# Changing a nanobody against MarR

The target is the bacterial regulatory protein MarR: MNSNTKQTMRTFMALVERIANGKMSVLHVNSDGIDFYRGEIHMIKVIGDHPGISSSGIAHHFGITRGVVHKTLLKLEEKECVRKQPDPENASKHQLFLTSKGEAAYEAHEEYHNQHDSKLYAFLQSLNDDEAKAIQDFLNHARSMVEKHF

The starting binder is a nanobody, numbered sequentially along its chain: EVQLLESGGGLVQPGGSLRLSCAASGRTPGLYRIGWFRQAPGKGREFVATISGITGRTYYGDSVKGRFTISRDNSKNTAYLQMNSLRAEDTAVYYCAADTRRRYIFNLPDLYDYWGQGTQVTVSS

Computed backbone of the complex, before any changes:
């Protein structure tokens, strides 16, 4: 195994460990004067990306229990960032949507990431097709490896 | 399909003002963002400004912040770029761009789905 391959795998595993060991933190997204914890703002993002998603869909997305999703949704409802409506195809379920306050929080989070993550996107956009495919192939193999171990 | 038509470019003296318009037409309910980029000769496209059609939040490139104002009339599907205190370095072709999907990043040209033909702005004494 050459030195570049060893370094790539070392860097990837270090990234995975940092993500796994990361602490929840308060993300001060000052949308309409409301602060959000990281879990709250990420749930706003998922609901904004998937209008009409159910609480079980959110649980599946994050790999967490529906009880944890429920606790976070109650906080977001208290902050008036999400609304529910009955699912027209299954009245025992609810569809979730962002309110106007939720949309403002979504876009404040988008701005935060635009300021901090744009260098990564610029790097990816600078790649030719072969380079981009190699990175995508690596990430697909890595995802498959993770799914088999969990 | 979306079509974007810029207008309002021209020749102006330093310190002057111009207002650019970008009219969107076609089947485009719910354009997420309309933005402006500019390209001076021999340079890449530089981010100028963007506005959300959902919240009206605006963002500006550092070189134009405080001098340019983006606005949007959703009833007309039209965005405006008011350019004040123009300088020679503002000389460029200005492109309107539209994003119909929610995107993580909004200041990179490759992430906008639709583009206008461009309108020339020239700032010269």
């Amino acid at each position: 195994m050459n030195s570049n391959t060893k370094q790539t795998m070392r860097t990837f595993m270090a990234l995975v460990e940092r993500i796994a060991n990361g602490k929840m933190s308060v993300l001060h997204v000052n949308s309409d004067g409301i602060d959000f914890y990281r879990g709250e703002i990420h749930m706003i993002k998922v609901i904004g990306d998937h209008p009409g998603i159910s609480s079980s869909g959110i649980a599946h997305h994050f790999g967490i229990t529906r009880g944890v999703v429920h606790k976070t949704l109650l906080k977001l409802e208290e902050k008036e960032c999400v609304r529910k409506q009955p699912d027209p195809e299954n009245a025992s379920k609810h569809q979730l949507f962002l309110t106007s306050k939720g949309e403002a929080a979504y876009e404040a989070h988008e701005e935060y990431h635009n300021q901090h993550d744009s260098k990564l996107y610029a790097f990816l956009q600078s790649l030719n097709d072969d380079e981009a495919k190699a990175i995508q192939d690596f990430l697909n193999h890595a995802r498959s490896m993770v799914e088999k171990h969990f | 399909e979306v079509q974007l038509l810029e207008s309002g470019g021209g020749l102006v003296q330093p310190g002057g003002s111009l207002r650019l318009s970008c009219a969107a037409s076609g089947r485009t309910p719910g354009l997420y963002r309309i933005g402006w980029f500019r390209q001076a000769p021999g340079k890449g496209r530089e981010f100028v400004a963007t506005i959300s059609g959902i919240t009206g939040r605006t963002y500006y490139g550092d070189s134009v912040k405080g001098r340019f104002t983006i606005s949007r009339d959703n009833s007309k599907n039209t965005a405006y770029l008011q350019m004040n205190s123009l300088r020679a370095e503002d000389t460029a072709v200005y492109y309107c761009a539209a994003d119909t999907r929610r995107r993580y990043i909004f200041n990179l040209p490759d992430l906008y789905d639709y583009w206008g033909q461009g309108t020339q702005v020239t700032v010269s004494s």

All structures and outcomes here are a structural model's predictions, plausible but never measured.

## R103S

Q: Would R103S, in the binder's CDR3 loop, make a stronger or a weaker candidate?

A: Stronger, the model predicts. The arginine only grazes target E110, and the serine makes no lasting contact, so the contacts do not explain the gain. This candidate becomes the running best.

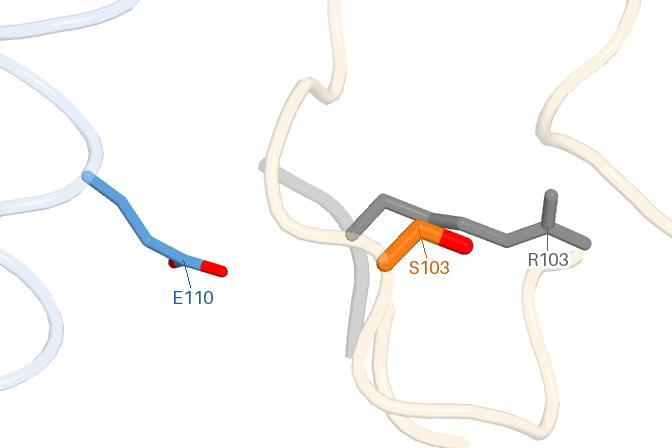
R103S near target E110, with the old side chain gray, the new one orange and the target residue blue. The close-ups each come from a single predicted structure, whose polar contacts are dashed; the text goes by what most predictions agree on, which may be fewer bonds.

## G53L/L111F

Q: Briefly, what does G53L/L111F do to binding?

A: It improves predicted binding. In CDR3, phenylalanine 111 reaches target Y121, where leucine had no steady contact. Position 53 in CDR2 stays disengaged. Binder Y59 also gains a hydrogen bond to target E111, and binder R102 meets target G48. Packing between aromatic rings may explain the gain, though this candidate cannot separate the changes. Both carry forward.

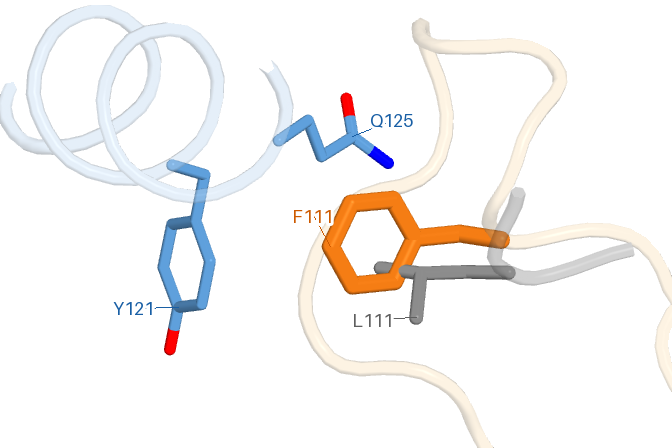
L111F with target Y121 and Q125.

## Y32S/R57K

Q: Would you expect Y32S/R57K to loosen the binder's hold?

A: Yes, the predicted hold loosens greatly, and the model cannot place the binder reliably. In the running best, Y32 of CDR1 lies against target E107 and E110, hydrogen-bonding to the latter, while R57 of CDR2 forms a salt bridge with target E111. Serine probably lacks the reach, and lysine keeps the charge but offers fewer hydrogen bonds. Neither is kept.

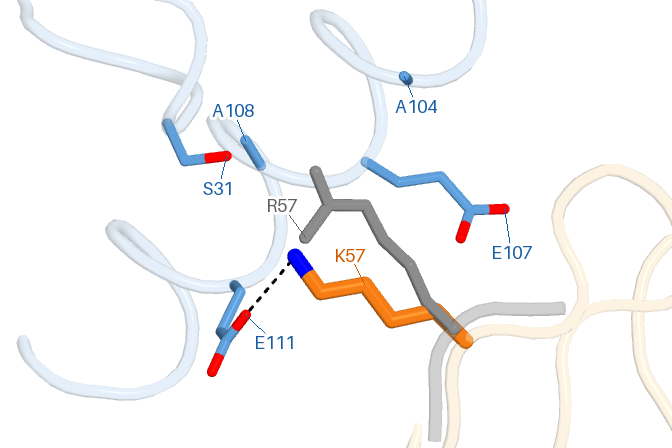
R57K with target S31, A104, E107, A108 and E111.

## Y104L

Q: Is Y104L a stronger or a weaker candidate for binding MarR?

A: Neither; it is predicted to be about equivalent. This CDR3 position loses its contact with target K45 and its hydrogen bond to H113. Leucine still rests on H113, adds E110 and preserves the backbone hydrogen bond to N114, while binder I105 picks up target S118. The trades seem to balance, and the running best keeps tyrosine.

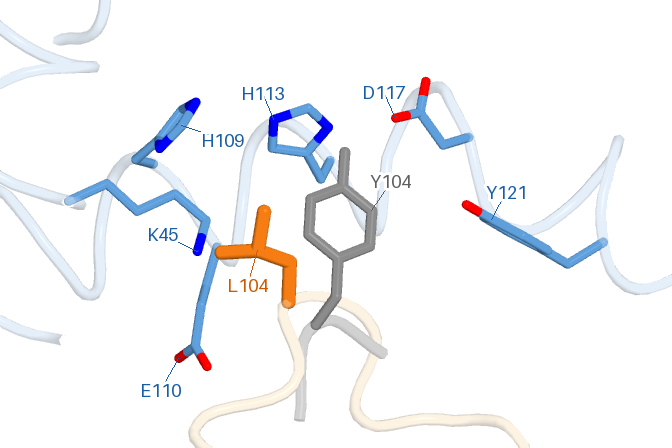
Y104L with target K45, H109, E110, H113, D117 and Y121.

## Y32N/F106G

Q: In short, how does Y32N/F106G affect binding?

A: It severely impairs predicted binding, leaving no dependable pose. Asparagine replaces the tyrosine that spans target E107 and E110, and glycine removes the CDR3 ring that covers target E110, E111 and N114. Lost packing and a floppier loop are plausible causes, but neither change can be singled out. Both are dropped.

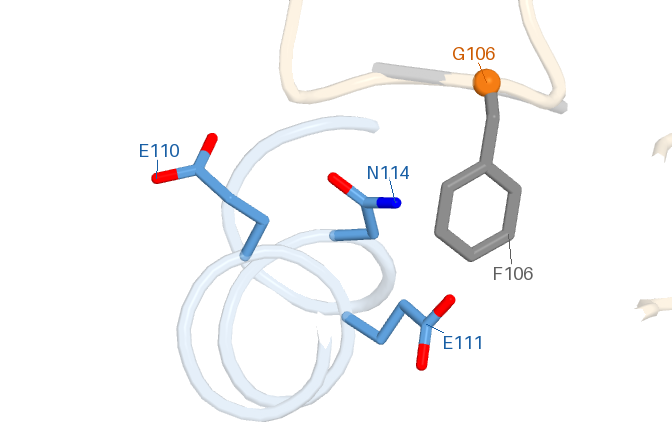
F106G with target E110, E111 and N114.

## I105L/L108F

Q: Should I105L/L108F loosen the hold on the target?

A: No, it tightens the modelled hold. Both changes lie in CDR3. Position 105 keeps target Y121 and trades N114 for D117. At 108, leucine touches target Y121 and Q125, while phenylalanine also covers S118 and A122, suggesting that a broad ring suits this helix face.

Nearby, binder Y104 gains packing on target N114 and D117, and binder N107 hydrogen-bonds to N114. In exchange, binder Y59 loses its bond to target E111, and binder F106 gives up target E110 and its backbone bond to N114. Both changes join the running best.

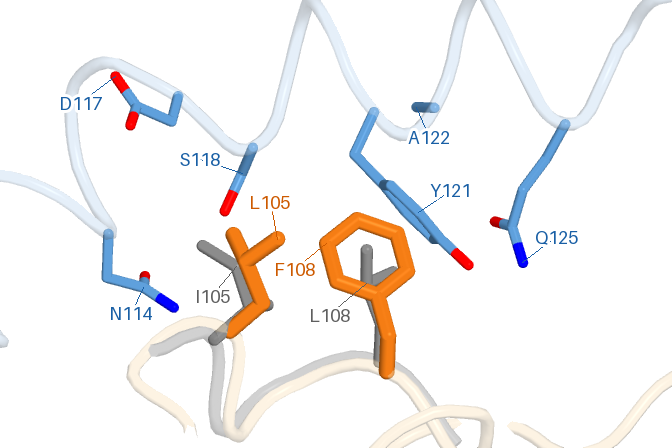
L108F and I105L with target N114, D117, S118, Y121, A122 and Q125.

## F108I

Q: Would F108I make a stronger or a weaker binder?

A: Weaker, by prediction. Isoleucine retains target Y121 but loses S118, A122 and Q125. Since this change comes alone, it suggests that position 108 needs the ring's reach as well as its hydrophobicity. Phenylalanine stays.

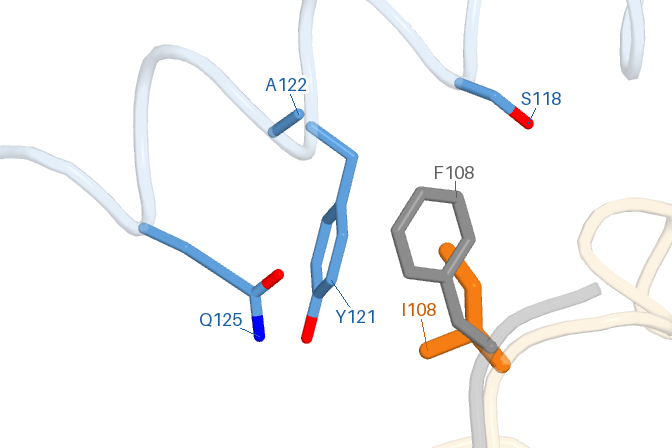
F108I with target S118, Y121, A122 and Q125.

## S52G/F108A

Q: Briefly: S52G/F108A and binding?

A: Computed binding falls sharply. Glycine removes the CDR2 hydroxyl that bonds to target E107, and alanine at 108 reaches only target Y121. Among other shifts, binder Y32 slips off target E107 and binder Y104 loses its backbone bond to target N114. New packing by binder L105 and F106 apparently cannot offset losses at two separate sites. The running best stands.

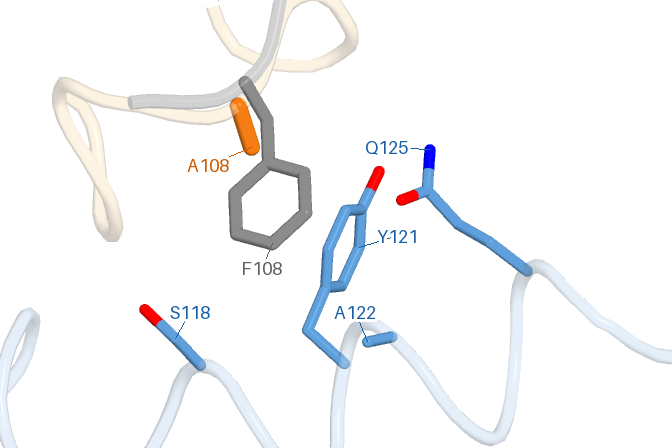
F108A with target S118, Y121, A122 and Q125.

## I34T/F111L

Q: Would you expect I34T/F111L to loosen the grip?

A: Yes, the predicted grip loosens. Leucine at 111 only brushes target Y121, against which phenylalanine sits, and binder N107 loses a hydrogen bond to target S118. Position 34 in CDR1 has no stable target contact either way, though a polar threonine could disturb the nanobody's own packing. The result fits a useful ring at 111 without proving it. Neither change is kept.

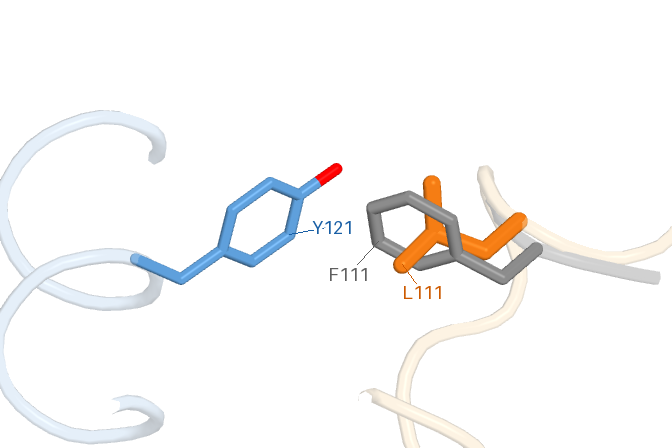
F111L with target Y121.

## Y32L

Q: Does Y32L give a stronger or a weaker candidate?

A: Weaker, the model suggests. Leucine loses the tyrosine's packing on target E107 and E110 and has no hydroxyl to bond to E110. Binder R102 gains a salt bridge with target E107, seemingly too little compensation. This acidic patch appears to favor a long side chain that donates a hydrogen bond, and tyrosine remains.

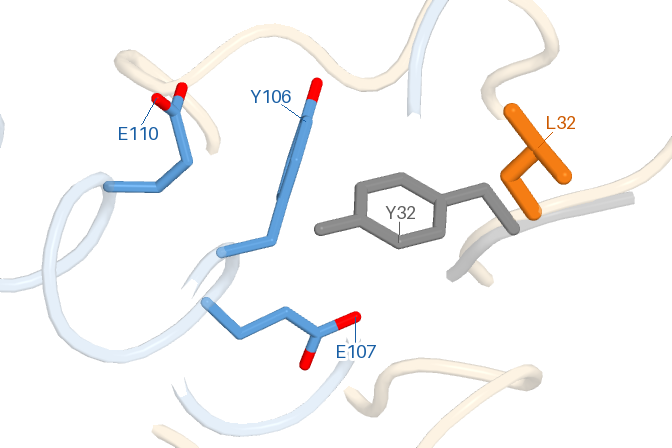
Y32L with target Y106, E107 and E110.

## R57L/R102S

Q: In brief, what follows for binding from R57L/R102S?

A: A large predicted loss. Leucine 57 still touches target E107 but loses A108 and the salt bridge to E111. In CDR3, serine 102 loses both the salt bridge to target E103 and the packing on Y106. A few contacts form elsewhere, while binder Y104 lets go of target E110 and N114. Removing two positive charges facing an acidic helix is the likely cost. Both arginines stay.

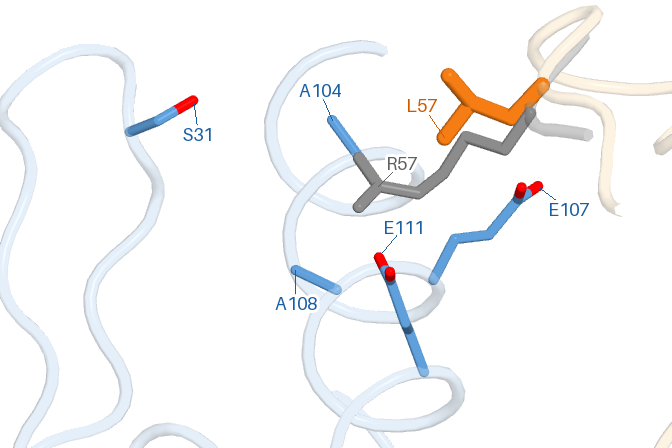
R57L with target S31, A104, E107, A108 and E111.

## T55V/L105D

Q: Is T55V/L105D likely to loosen the binder's hold?

A: Yes, the modelled hold is far looser. In CDR2, valine 55 keeps target E103 and E107 and adds A104, but cannot make threonine's hydrogen bond to E107. Aspartate 105 leaves target D117 and Y121, perhaps repelled by D117's like charge. Binder Y104 and N107 also lose hydrogen bonds to target D117 and S118, respectively. Either change could be responsible, and both are discarded.

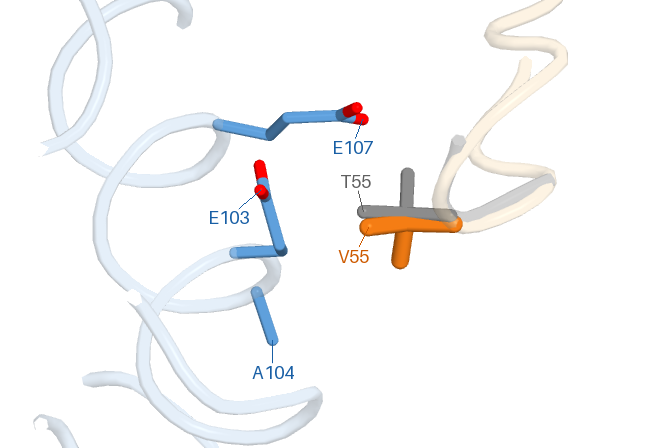
T55V with target E103, A104 and E107.

## I54V

Q: Would the I54V candidate bind more strongly or more weakly?

A: Neither; the prediction is about the same. Valine is one carbon smaller, yet this CDR2 position still leans on target E103, so the extra carbon seems dispensable. Binder Y59 gains a hydrogen bond to target E111 without clear benefit. The running best keeps isoleucine.

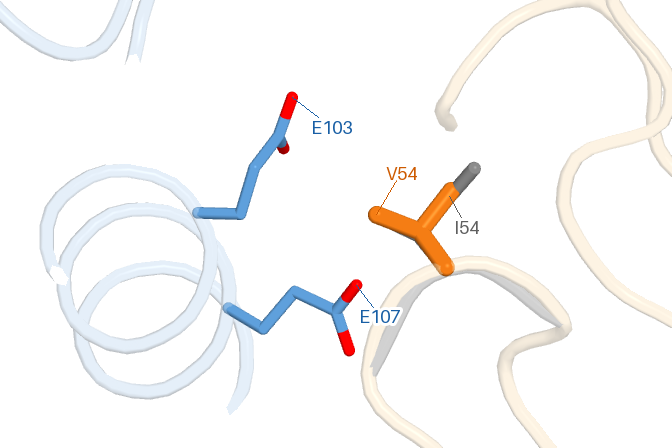
I54V with target E103 and E107.

## L105G/F108L

Q: Briefly: L105G/F108L and binding?

A: Predicted binding suffers heavily. Glycine 105 has no side chain to lay against target D117 and Y121, and leucine 108 holds only Y121. Binder Y104 picks up target K45, but over in CDR1, Y32 loses target E107 and E110. Trimming CDR3 may therefore shift how the whole nanobody sits. The pair is set aside.

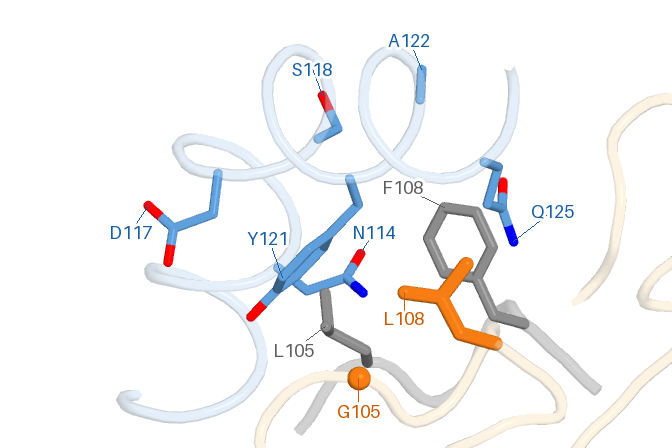
F108L and L105G with target N114, D117, S118, Y121, A122 and Q125.

## R102G/L105A

Q: Would you expect R102G/L105A to loosen the hold on MarR?

A: Yes, greatly in the model, which finds no trustworthy placement. Glycine removes the arginine that pairs with target E103 and rests on Y106, while alanine is probably too short to span target D117 and Y121. Their shares of the loss are unknown, and neither carries forward.

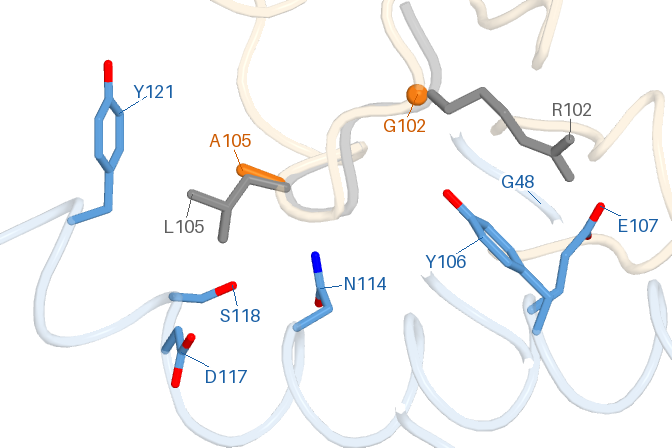
R102G and L105A laid onto the earlier design's pose, with target G48, Y106, E107, N114, D117, S118 and Y121.

## S103R

Q: Is S103R, a return to the starting residue, stronger or weaker?

A: Weaker, as computed. Here both residues merely skim target E110, but with arginine, binder Y32 loses its packing on target E107 and E110 and its hydrogen bond to E110. The bulkier residue may unsettle neighboring loops, although Y32 makes those contacts alongside R103 in the starting design, so the cause is uncertain. Serine stays.

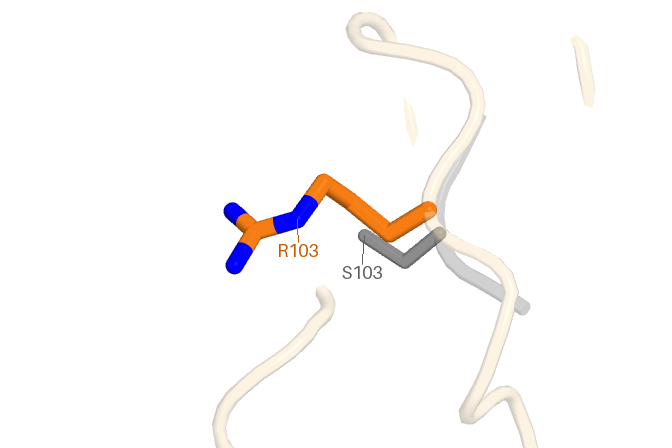
A close-up of S103R.

## Y59K/F108P

Q: In short, what does Y59K/F108P do to binding?

A: It badly impairs predicted binding, and no reliable pose emerges. Tyrosine 59 of CDR2 lies against target E111, which a lysine might complement in charge. Proline, however, removes the ring covering target S118, Y121, A122 and Q125 and may distort CDR3. That fits the other losses at 108, though lysine's part is untested. The running best is unchanged.

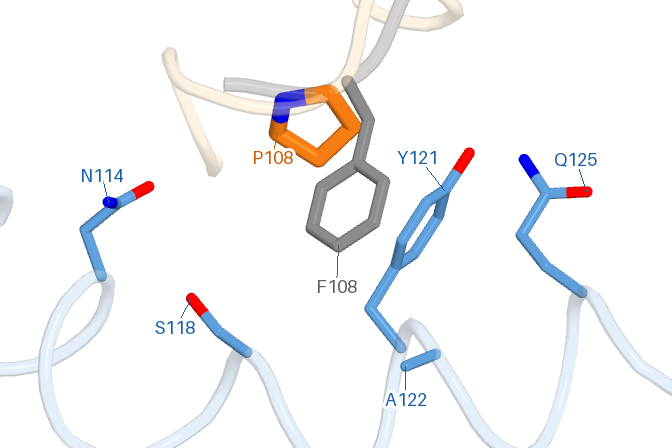
F108P with target N114, S118, Y121, A122 and Q125.

## G53L/R103S/I105L/L108F/L111F

The overall best design carries these changes and is predicted to bind far better than the start, with moderate confidence in its modelled interface.

Its sequence is: EVQLLESGGGLVQPGGSLRLSCAASGRTPGLYRIGWFRQAPGKGREFVATISLITGRTYYGDSVKGRFTISRDNSKNTAYLQMNSLRAEDTAVYYCAADTRRSYLFNFPDFYDYWGQGTQVTVSS

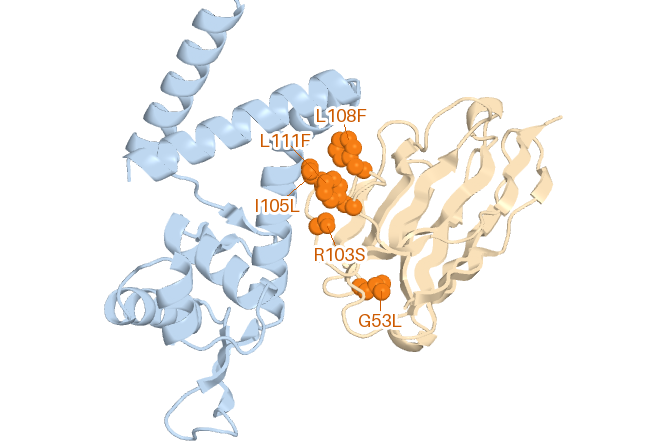
The whole final complex, with the target pale blue, the binder pale orange and the side chains that differ from the start as orange spheres.

## What MarR wants from a binder

Along the target's acidic stretch of E103, E107, E110 and E111, the predictions favor positive charges and hydrogen-bond donors. Binder R33, R57 and R102 supply salt bridges, while Y32, S52 and T55 offer hydroxyls. Of these, only Y32 is tested alone, and R33 is never varied. Charge seems to need a partner, since serine outperforms arginine at binder position 103.

Farther along, from target N114 to Q125, the predictions favor bulky hydrophobic CDR3 residues. Binder L105, F108 and F111 gather around target Y121, with the clearest evidence for the ring at 108, while binder Y104, F106 and N107 engage target N114. Valine at binder position 54 and leucine at 104 are tolerated without gain.

The predictions argue against replacing binder Y32 or shrinking F108. On the less direct evidence of paired changes, they also disfavor removing the salt-bridging arginines, the CDR2 hydroxyls or the rings at 106 and 111, and putting a tiny or acidic residue at 105.